Antibody Fv design against Shufflon protein B

The binder, an antibody Fv, covers a patch of Shufflon protein B from Enterobacteriaceae where strands bearing tyrosine and leucine meet a loop with lysine, tyrosine and isoleucine. A glycine-rich loop borders the patch.

Target sequence: MSLFEMVAGNDACGKYIYSKAYCPTGKLLVSGGYILSKWTGGSGWNSPDLSMPSASENAWQIYTGGGVTGGTCMRSIAWCAKN

Starting design: VH: EVQLVQSGAEVKKPGASVKVSCKASGYDIKLYAIYWVRQAPGQGLEWIGEIFALNNKRNFNEKFKSRATLTVDTSTSTAYLELSSLRSEDTAVYYCARVGDETYWGQGTLVTVSS VL: DIQMTQSPSSLSASVGDRVTITCKASQNIYEDVAWFQQKPGKAPKGLIYSAKNLHSGVPSRFSGSGSGTDFTLTISSLQPEDFATYYCQQSYDDVITFGQGTKVEIK

The predicted pose of the binder on its target:
């Protein structure tokens, strides 16, 4: 396997939904972020309220904010390195 | 496992206040928003408001905004709803719920307001 | 506030029947709908989030569909334990609202 890989989590659309990007077996979480995968109409909140590691899950996690509508989707991104 | 355990039933007189507690376990209470919802006898569900402790964000149903206070004590993993100036129509079961892709509900707290 | 109108308000069905409950929003809410089951004397239980995504541990006979204003909860083969009241909930608006509920009774 390569030394590094970037993993995207599920689409989280609307408010208060988690997206988690799990590092595969044999790699450890180094860093993370999110992508804005849908932003219909350019209105509403367009960033997560929470973006942080979940060390027990070897994952990067995001939680959409209370101002996010279903016209907006985000995906967690994890940067994973060979252990 | 995720659990929300609420305080016991309350009987109050009109004009009083009530404070319902909701103790969370199985997750970090800072990481999820909490809704407060009530259900009058024989009626449907009515949303009171929400709180997200991590960013201290609160939103309320306008009906309750002047009388409801939502707080979270992260050191005890406990959310609170305080409702003041109680009326007989506030008689209901009050629920807390941890909101996410999966929503988990407390067992409910009956608040009875009678003269 | 966004009004959520459920239909029907009650229904009776036999074990094994396909049951369909609808929920109509007063405006476009995309997929910002959740569905809950409530048995008498119990707290609500989550079934569906974001219109179609099944809560873990929920039997596969439950499904959700819809987008925009019209949403459907389907029970493909009704079981005795599905005797309950079902609520839809929109989360699009800052103010959260529920449908009035649909009571499902077993014949």

All structures and outcomes here come from computation, and none is measured. Numbering is sequential along each chain. Binder residues are marked heavy or light, and unmarked residues belong to the target. Each variant is built on the reference, the best design so far, and its swaps are kept only if predicted binding improves.

The first variant pairs heavy N55→L, which grazes D49, with light Y92→F, which rests on T69. Once both are introduced, the predicted interaction persists essentially unaltered. The leucine packs against D49 and the phenylalanine keeps T69, suggesting that the tyrosine hydroxyl adds little here.

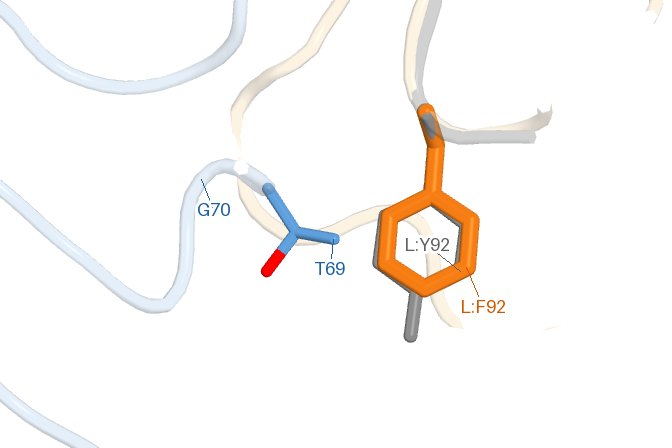
Light Y92→F is shown near T69 and G70, with the old side chain gray, the new one orange and target residues blue. The close-ups each come from a single predicted structure, whose polar contacts are dashed; the text goes by what most predictions agree on, which may be fewer bonds.

Light Y30→G, Y49→L and Y92→W replace tyrosines that respectively cover G70 and G71, brush I17, and contact T69. Next to the reference, this variant is predicted to bind worse. The tryptophan takes over G70 and G71, but the glycine has no stable partner, and hydrogen bonds from light D32 to G70 and light S91 to K15 disappear. These losses may outweigh the new packing.

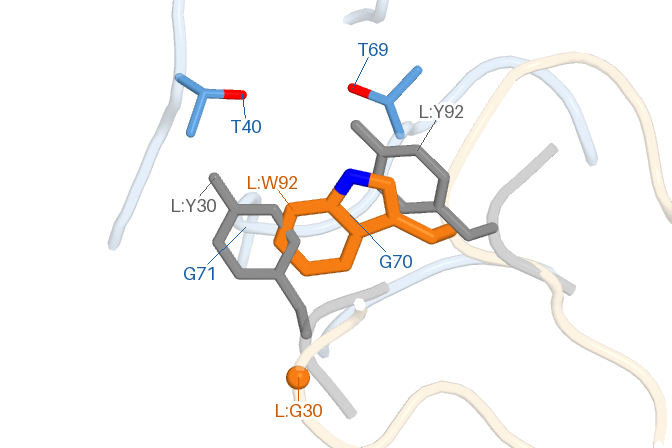
Light Y92→W and Y30→G are shown with T40, T69, G70 and G71.

Heavy Y35→D replaces a ring lying against Y16, and light S91→Y replaces a serine that touches K15 and bonds to it through the backbone. In this variant, the modelled interaction is greatly weakened. No reliable pose emerges, but charge beside Y16 or crowding near K15 could be responsible.

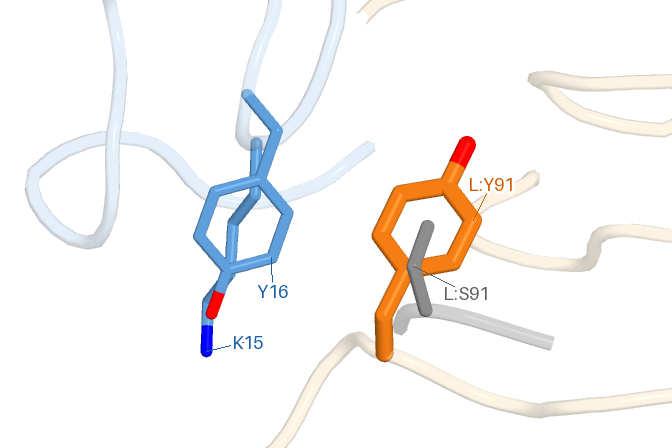
Light S91→Y is shown with K15 and Y16.

Heavy F52→W enlarges the ring against D49 and Y63, while heavy N55→D alters a marginal neighbour of D49. Should these swaps be adopted, the target is expected to be held far more weakly. The binder's placement becomes uncertain. Possible causes are an oversized indole and repulsion between the aspartates.

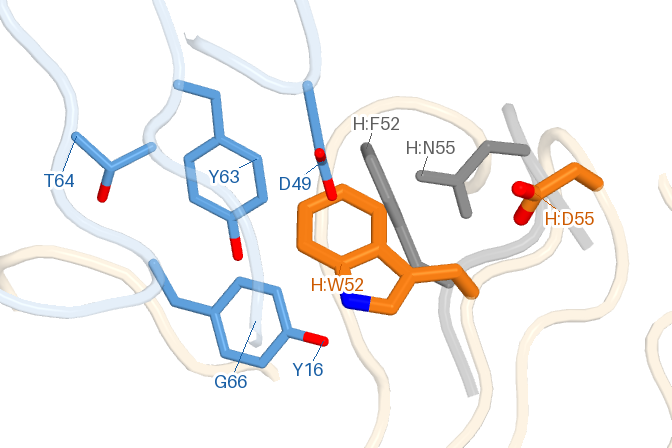
Heavy F52→W and N55→D are overlaid on the reference pose beside Y16, D49, Y63, T64 and G66.

Heavy A33→T and E50→S change two residues packed against Y16. The alanine also has a backbone hydrogen bond to Y63, and the glutamate bonds to Y16. Once the swaps are introduced, the predicted interaction weakens. Threonine preserves the alanine's contacts, whereas serine loses hold of the target, making the missing glutamate the likelier cause.

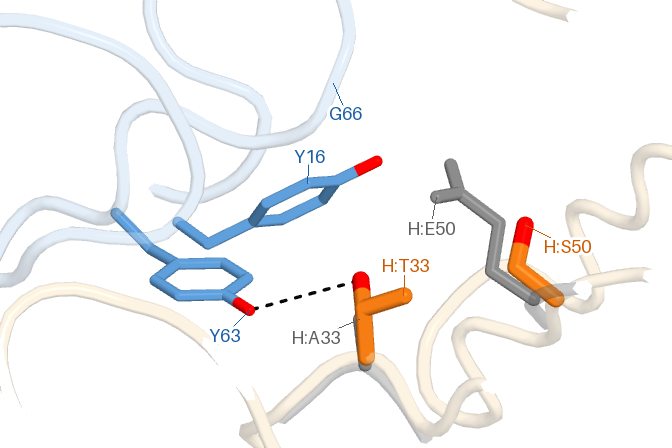
Heavy A33→T and E50→S are shown with Y16, Y63 and G66.

Heavy V99→A trims a residue contacting Y16 and Y63, light D32→I replaces a hydrogen-bond partner of the G70 backbone, and light S91→T adds a methyl beside K15. Next to the reference, this variant is predicted to bind better, and it becomes the new reference. Alanine keeps both contacts, isoleucine covers C13 and G14, and threonine meets Y16 while bonding backbone to backbone with K15. Heavy E50 gains a salt bridge to K15, though some light-chain contacts lapse. A closer fit around the Y16 loop probably explains the joint gain.

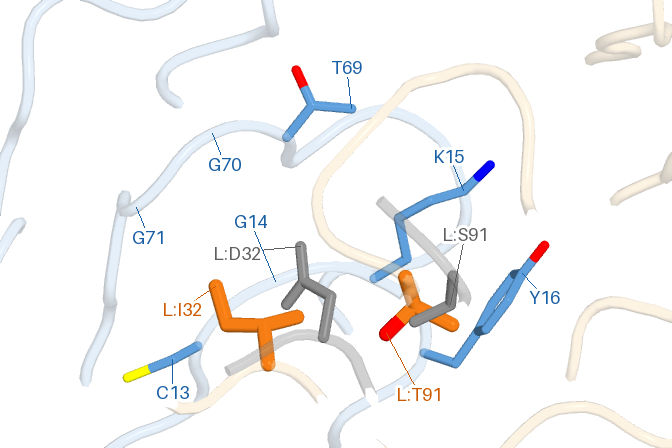
Light D32→I and S91→T are shown with C13 to Y16 and T69 to G71.

Heavy Y32→G removes a ring set against Y18 and Y63, and light Y92→W enlarges one that now lies on G70 and G71. In this variant, the computed interaction is much weaker. Glycine hardly reaches either target tyrosine, while tryptophan retains only G70. Lost aromatic packing on the heavy side is probably the main cost.

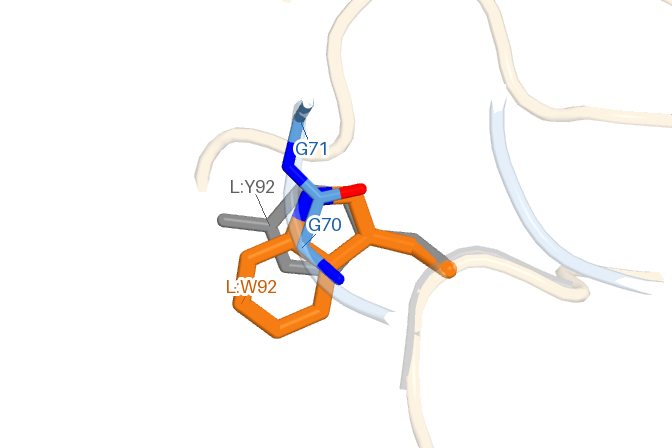
Light Y92→W is shown with G70 and G71.

Heavy Y35→R and G100→P alter a firm and a faint contact with Y16, respectively. Should they be adopted, the predicted hold on the target is far weaker. There is no dependable pose to inspect. Arginine may be hard to bury beside Y16, and proline may distort CDR-H3.

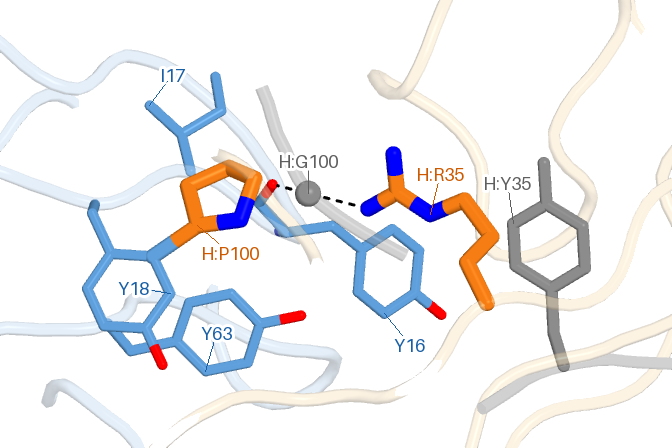
Heavy G100→P and Y35→R are shown with Y16, I17, Y18 and Y63.

Light Y30→S shortens a residue touching K38, T40 and G71, and light I32→L reshapes the one on C13 and G14. With both introduced, the modelled interaction stays about the same. Leucine covers the same pair and serine only skims K38, so the ring at light 30 appears dispensable.

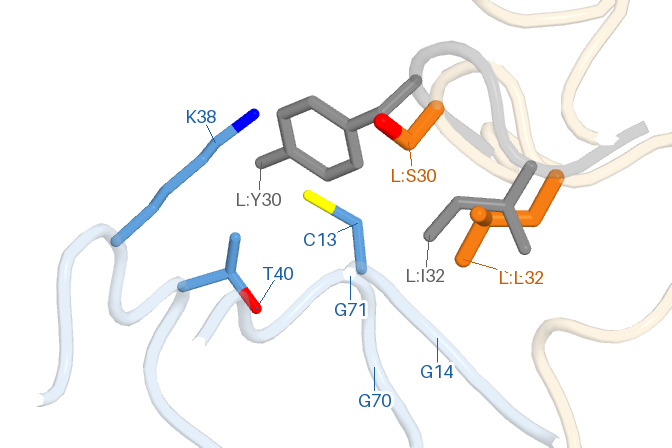
Light I32→L and Y30→S are shown with C13, G14, K38, T40, G70 and G71.

Heavy Y35→L and light T91→I change two neighbours of Y16. They come with heavy D101→E, where aspartate touches I17 and bonds to the backbones of Y16 and Y18. Next to the reference, the variant is predicted to bind about equally well. Leucine and isoleucine both meet Y16, but the new glutamate keeps only I17, and heavy E50 loses its salt bridge. Nonpolar packing may offset the lost polar contacts.

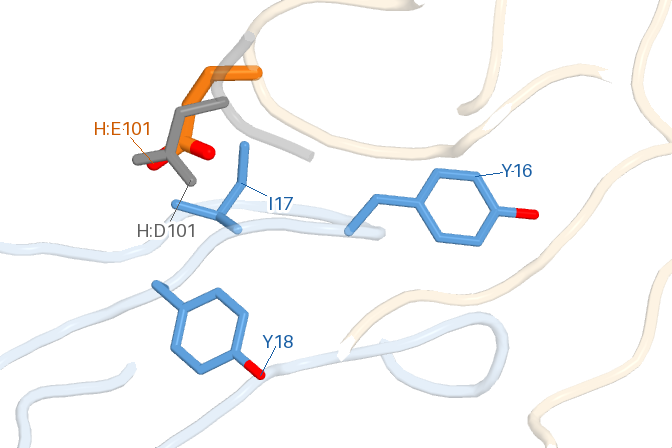
Heavy D101→E is shown with Y16, I17 and Y18.

Heavy D101→N neutralizes that same aspartate beside I17, and light D94→L replaces one with a backbone hydrogen bond to K15. In this variant, the predicted interaction is strengthened, and both swaps enter the reference. The hydrogen bonds survive, and asparagine adds packing against Y18. Neither aspartate forms a salt bridge with the target, so neutral replacements may cost less to strip of water.

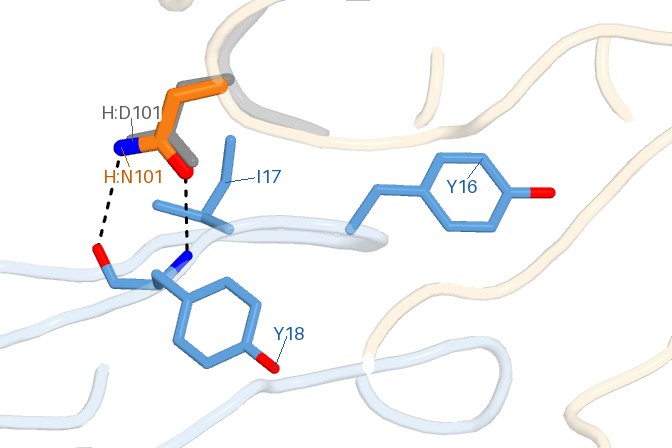
Heavy D101→N is shown with Y16, I17 and Y18.

Heavy E50→T replaces the partner of K15 and Y16, light S50→H changes a slight contact with I17, and light Y92→K removes the ring on G70 and G71. Should all three be adopted, the target is expected to be held much more weakly. No pose can be trusted, although losing an acid and adding a base near K15 plausibly spoils the charge match.

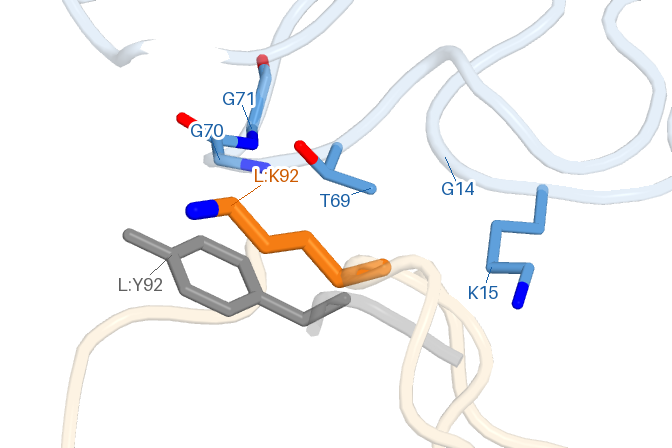
Light Y92→K is overlaid on the reference pose beside G14, K15 and T69 to G71.

Heavy G100→S changes a residue that grazes Y16, and light I96→T changes one packed against K15 and Y16. Once they are introduced, the computed interaction is largely unaltered. Both new residues make only glancing contacts, which suggests that the isoleucine's packing is not essential.

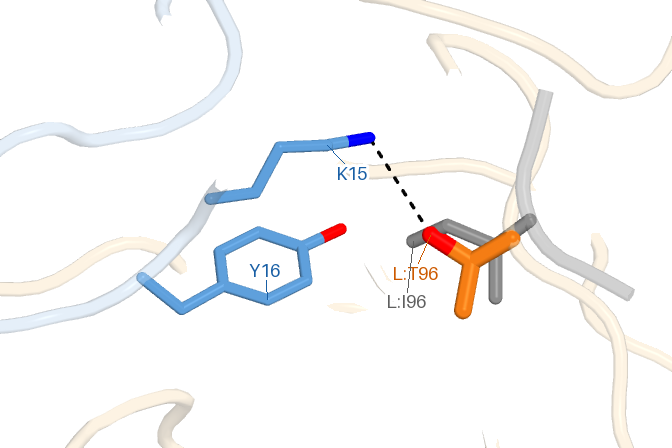
Light I96→T is shown with K15 and Y16.

Heavy Y35→N and L54→F replace side chains resting on Y16 and L50, respectively. Next to the reference, this variant is predicted to bind worse. Yet asparagine keeps Y16 and adds a hydrogen bond to it, and phenylalanine reaches both L50 and M52. The contacts do not explain the decline.

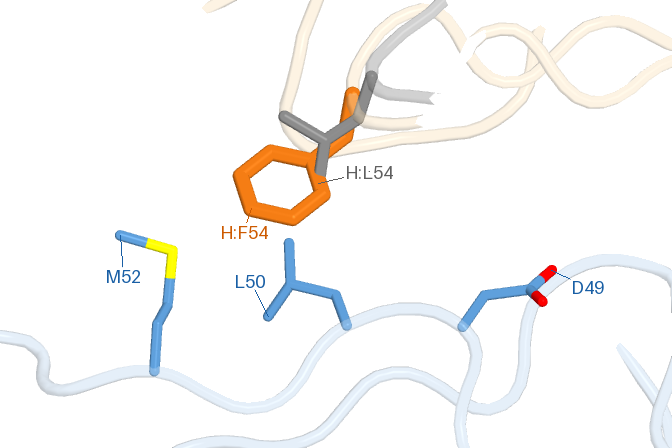
Heavy L54→F is shown with D49, L50 and M52.

Heavy L31→F enlarges a residue with a backbone bond to Y18, and heavy A33→V enlarges one touching Y16 and Y63. In this variant, the modelled interaction is strengthened, and the reference takes both swaps. The backbone bonds remain, while phenylalanine reaches L50 and M52 and valine adds G65. Together they probably fill nonpolar space without disturbing CDR-H1.

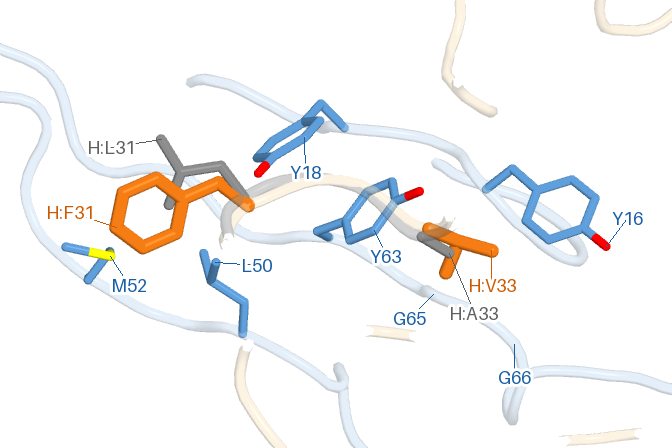
Heavy A33→V and L31→F are shown with Y16, Y18, L50, M52, Y63, G65 and G66.

Heavy Y32→P replaces the ring on Y18 and Y63, heavy Y35→F removes a hydroxyl beside Y16, and light Y49→N changes a framework residue brushing I17. Should these be adopted, the predicted hold is far weaker. Phenylalanine keeps Y16 and asparagine settles against I17, but proline scarcely meets Y18 or Y63. As with glycine, the missing ring at heavy 32 is the leading suspect.

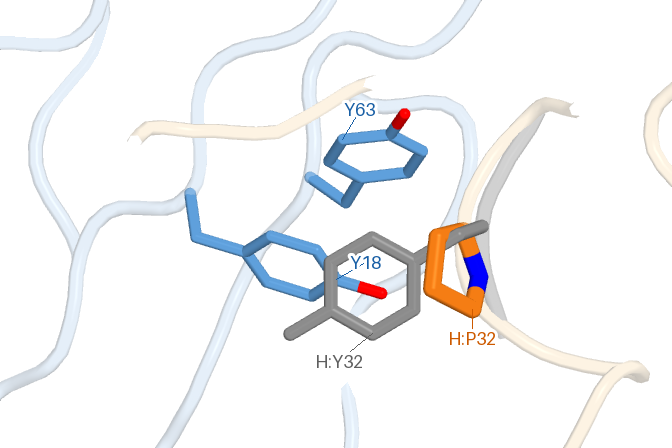
Heavy Y32→P is shown with Y18 and Y63.

Heavy V33→L lengthens the residue on Y16, Y63 and G65. Heavy F52→I removes the ring on D49, L50 and Y63, and light Y92→E removes the one on G70 and G71. Once they are introduced, the predicted interaction weakens sharply. Leucine keeps its contacts and glutamate bonds to both glycine backbones, but isoleucine retains only Y63. The loss of broad aromatic surfaces may be responsible.

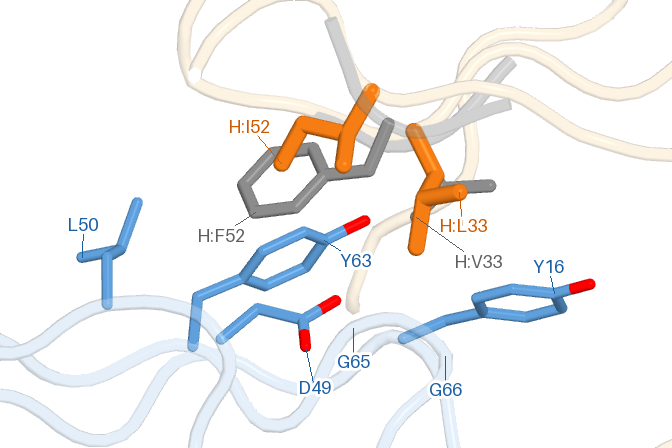
Heavy V33→L and F52→I are shown with Y16, D49, L50, Y63, G65 and G66.

Heavy G100→A adds a methyl at a faint contact with Y16, and light Y30→L replaces the ring on K38, T40 and G71. Next to the reference, the variant is predicted to bind about as well. Alanine still only grazes Y16, and leucine keeps K38 and G71, again suggesting a tolerant spot at light 30.

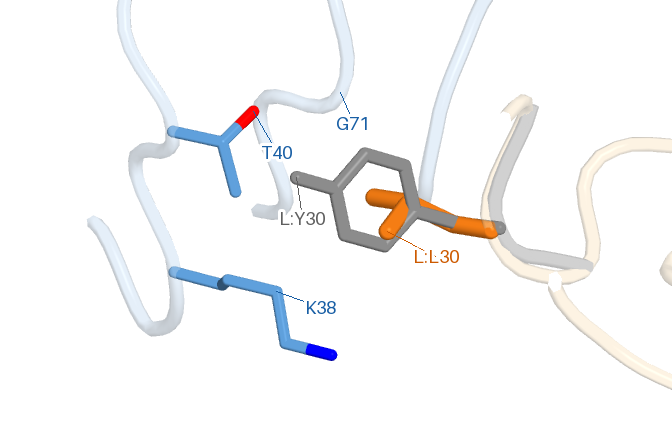
Light Y30→L is shown with K38, T40 and G71.

The best design overall carries heavy L31→F, A33→V, V99→A and D101→N with light D32→I, S91→T and D94→L. It is predicted to bind far better than the start, and its interface is modelled with confidence.

Final design: VH: EVQLVQSGAEVKKPGASVKVSCKASGYDIKFYVIYWVRQAPGQGLEWIGEIFALNNKRNFNEKFKSRATLTVDTSTSTAYLELSSLRSEDTAVYYCARAGNETYWGQGTLVTVSS VL: DIQMTQSPSSLSASVGDRVTITCKASQNIYEIVAWFQQKPGKAPKGLIYSAKNLHSGVPSRFSGSGSGTDFTLTISSLQPEDFATYYCQQTYDLVITFGQGTKVEIK

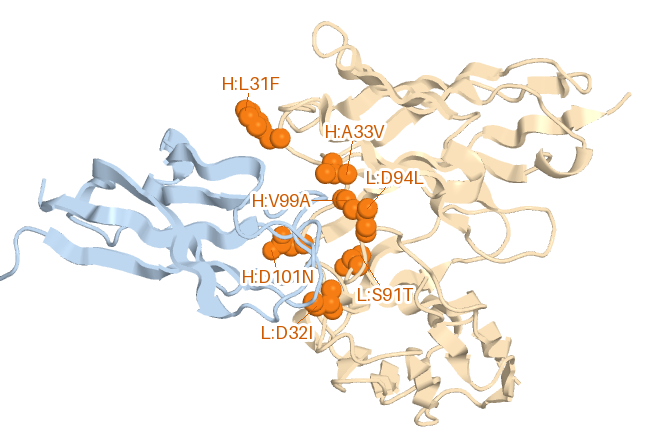
The final complex is shown with the target pale blue, the binder pale orange and side chains that differ from the start as orange spheres.

The predictions favor a binder that encloses Y16, Y18 and Y63, although swaps made in groups leave each position's share an inference. The preferred core has tyrosine at heavy 32, phenylalanine at heavy 31 and 52, and compact nonpolar residues at heavy 33 and 99. Glutamate at heavy 50 serves both K15 and Y16, and tyrosine or leucine suits heavy 35. Around this core, the favored choices are an aliphatic residue at light 32 against C13 and G14, threonine at light 91, and neutral residues at heavy 101 and light 94. Tyrosine at light 92 covers the glycine-rich loop, while light 30 and 96 allow some variety.

The predictions argue against removing the ring at heavy 32, resizing heavy 52, shortening heavy 50, putting proline at heavy 100, or placing a charge at heavy 35 or light 92.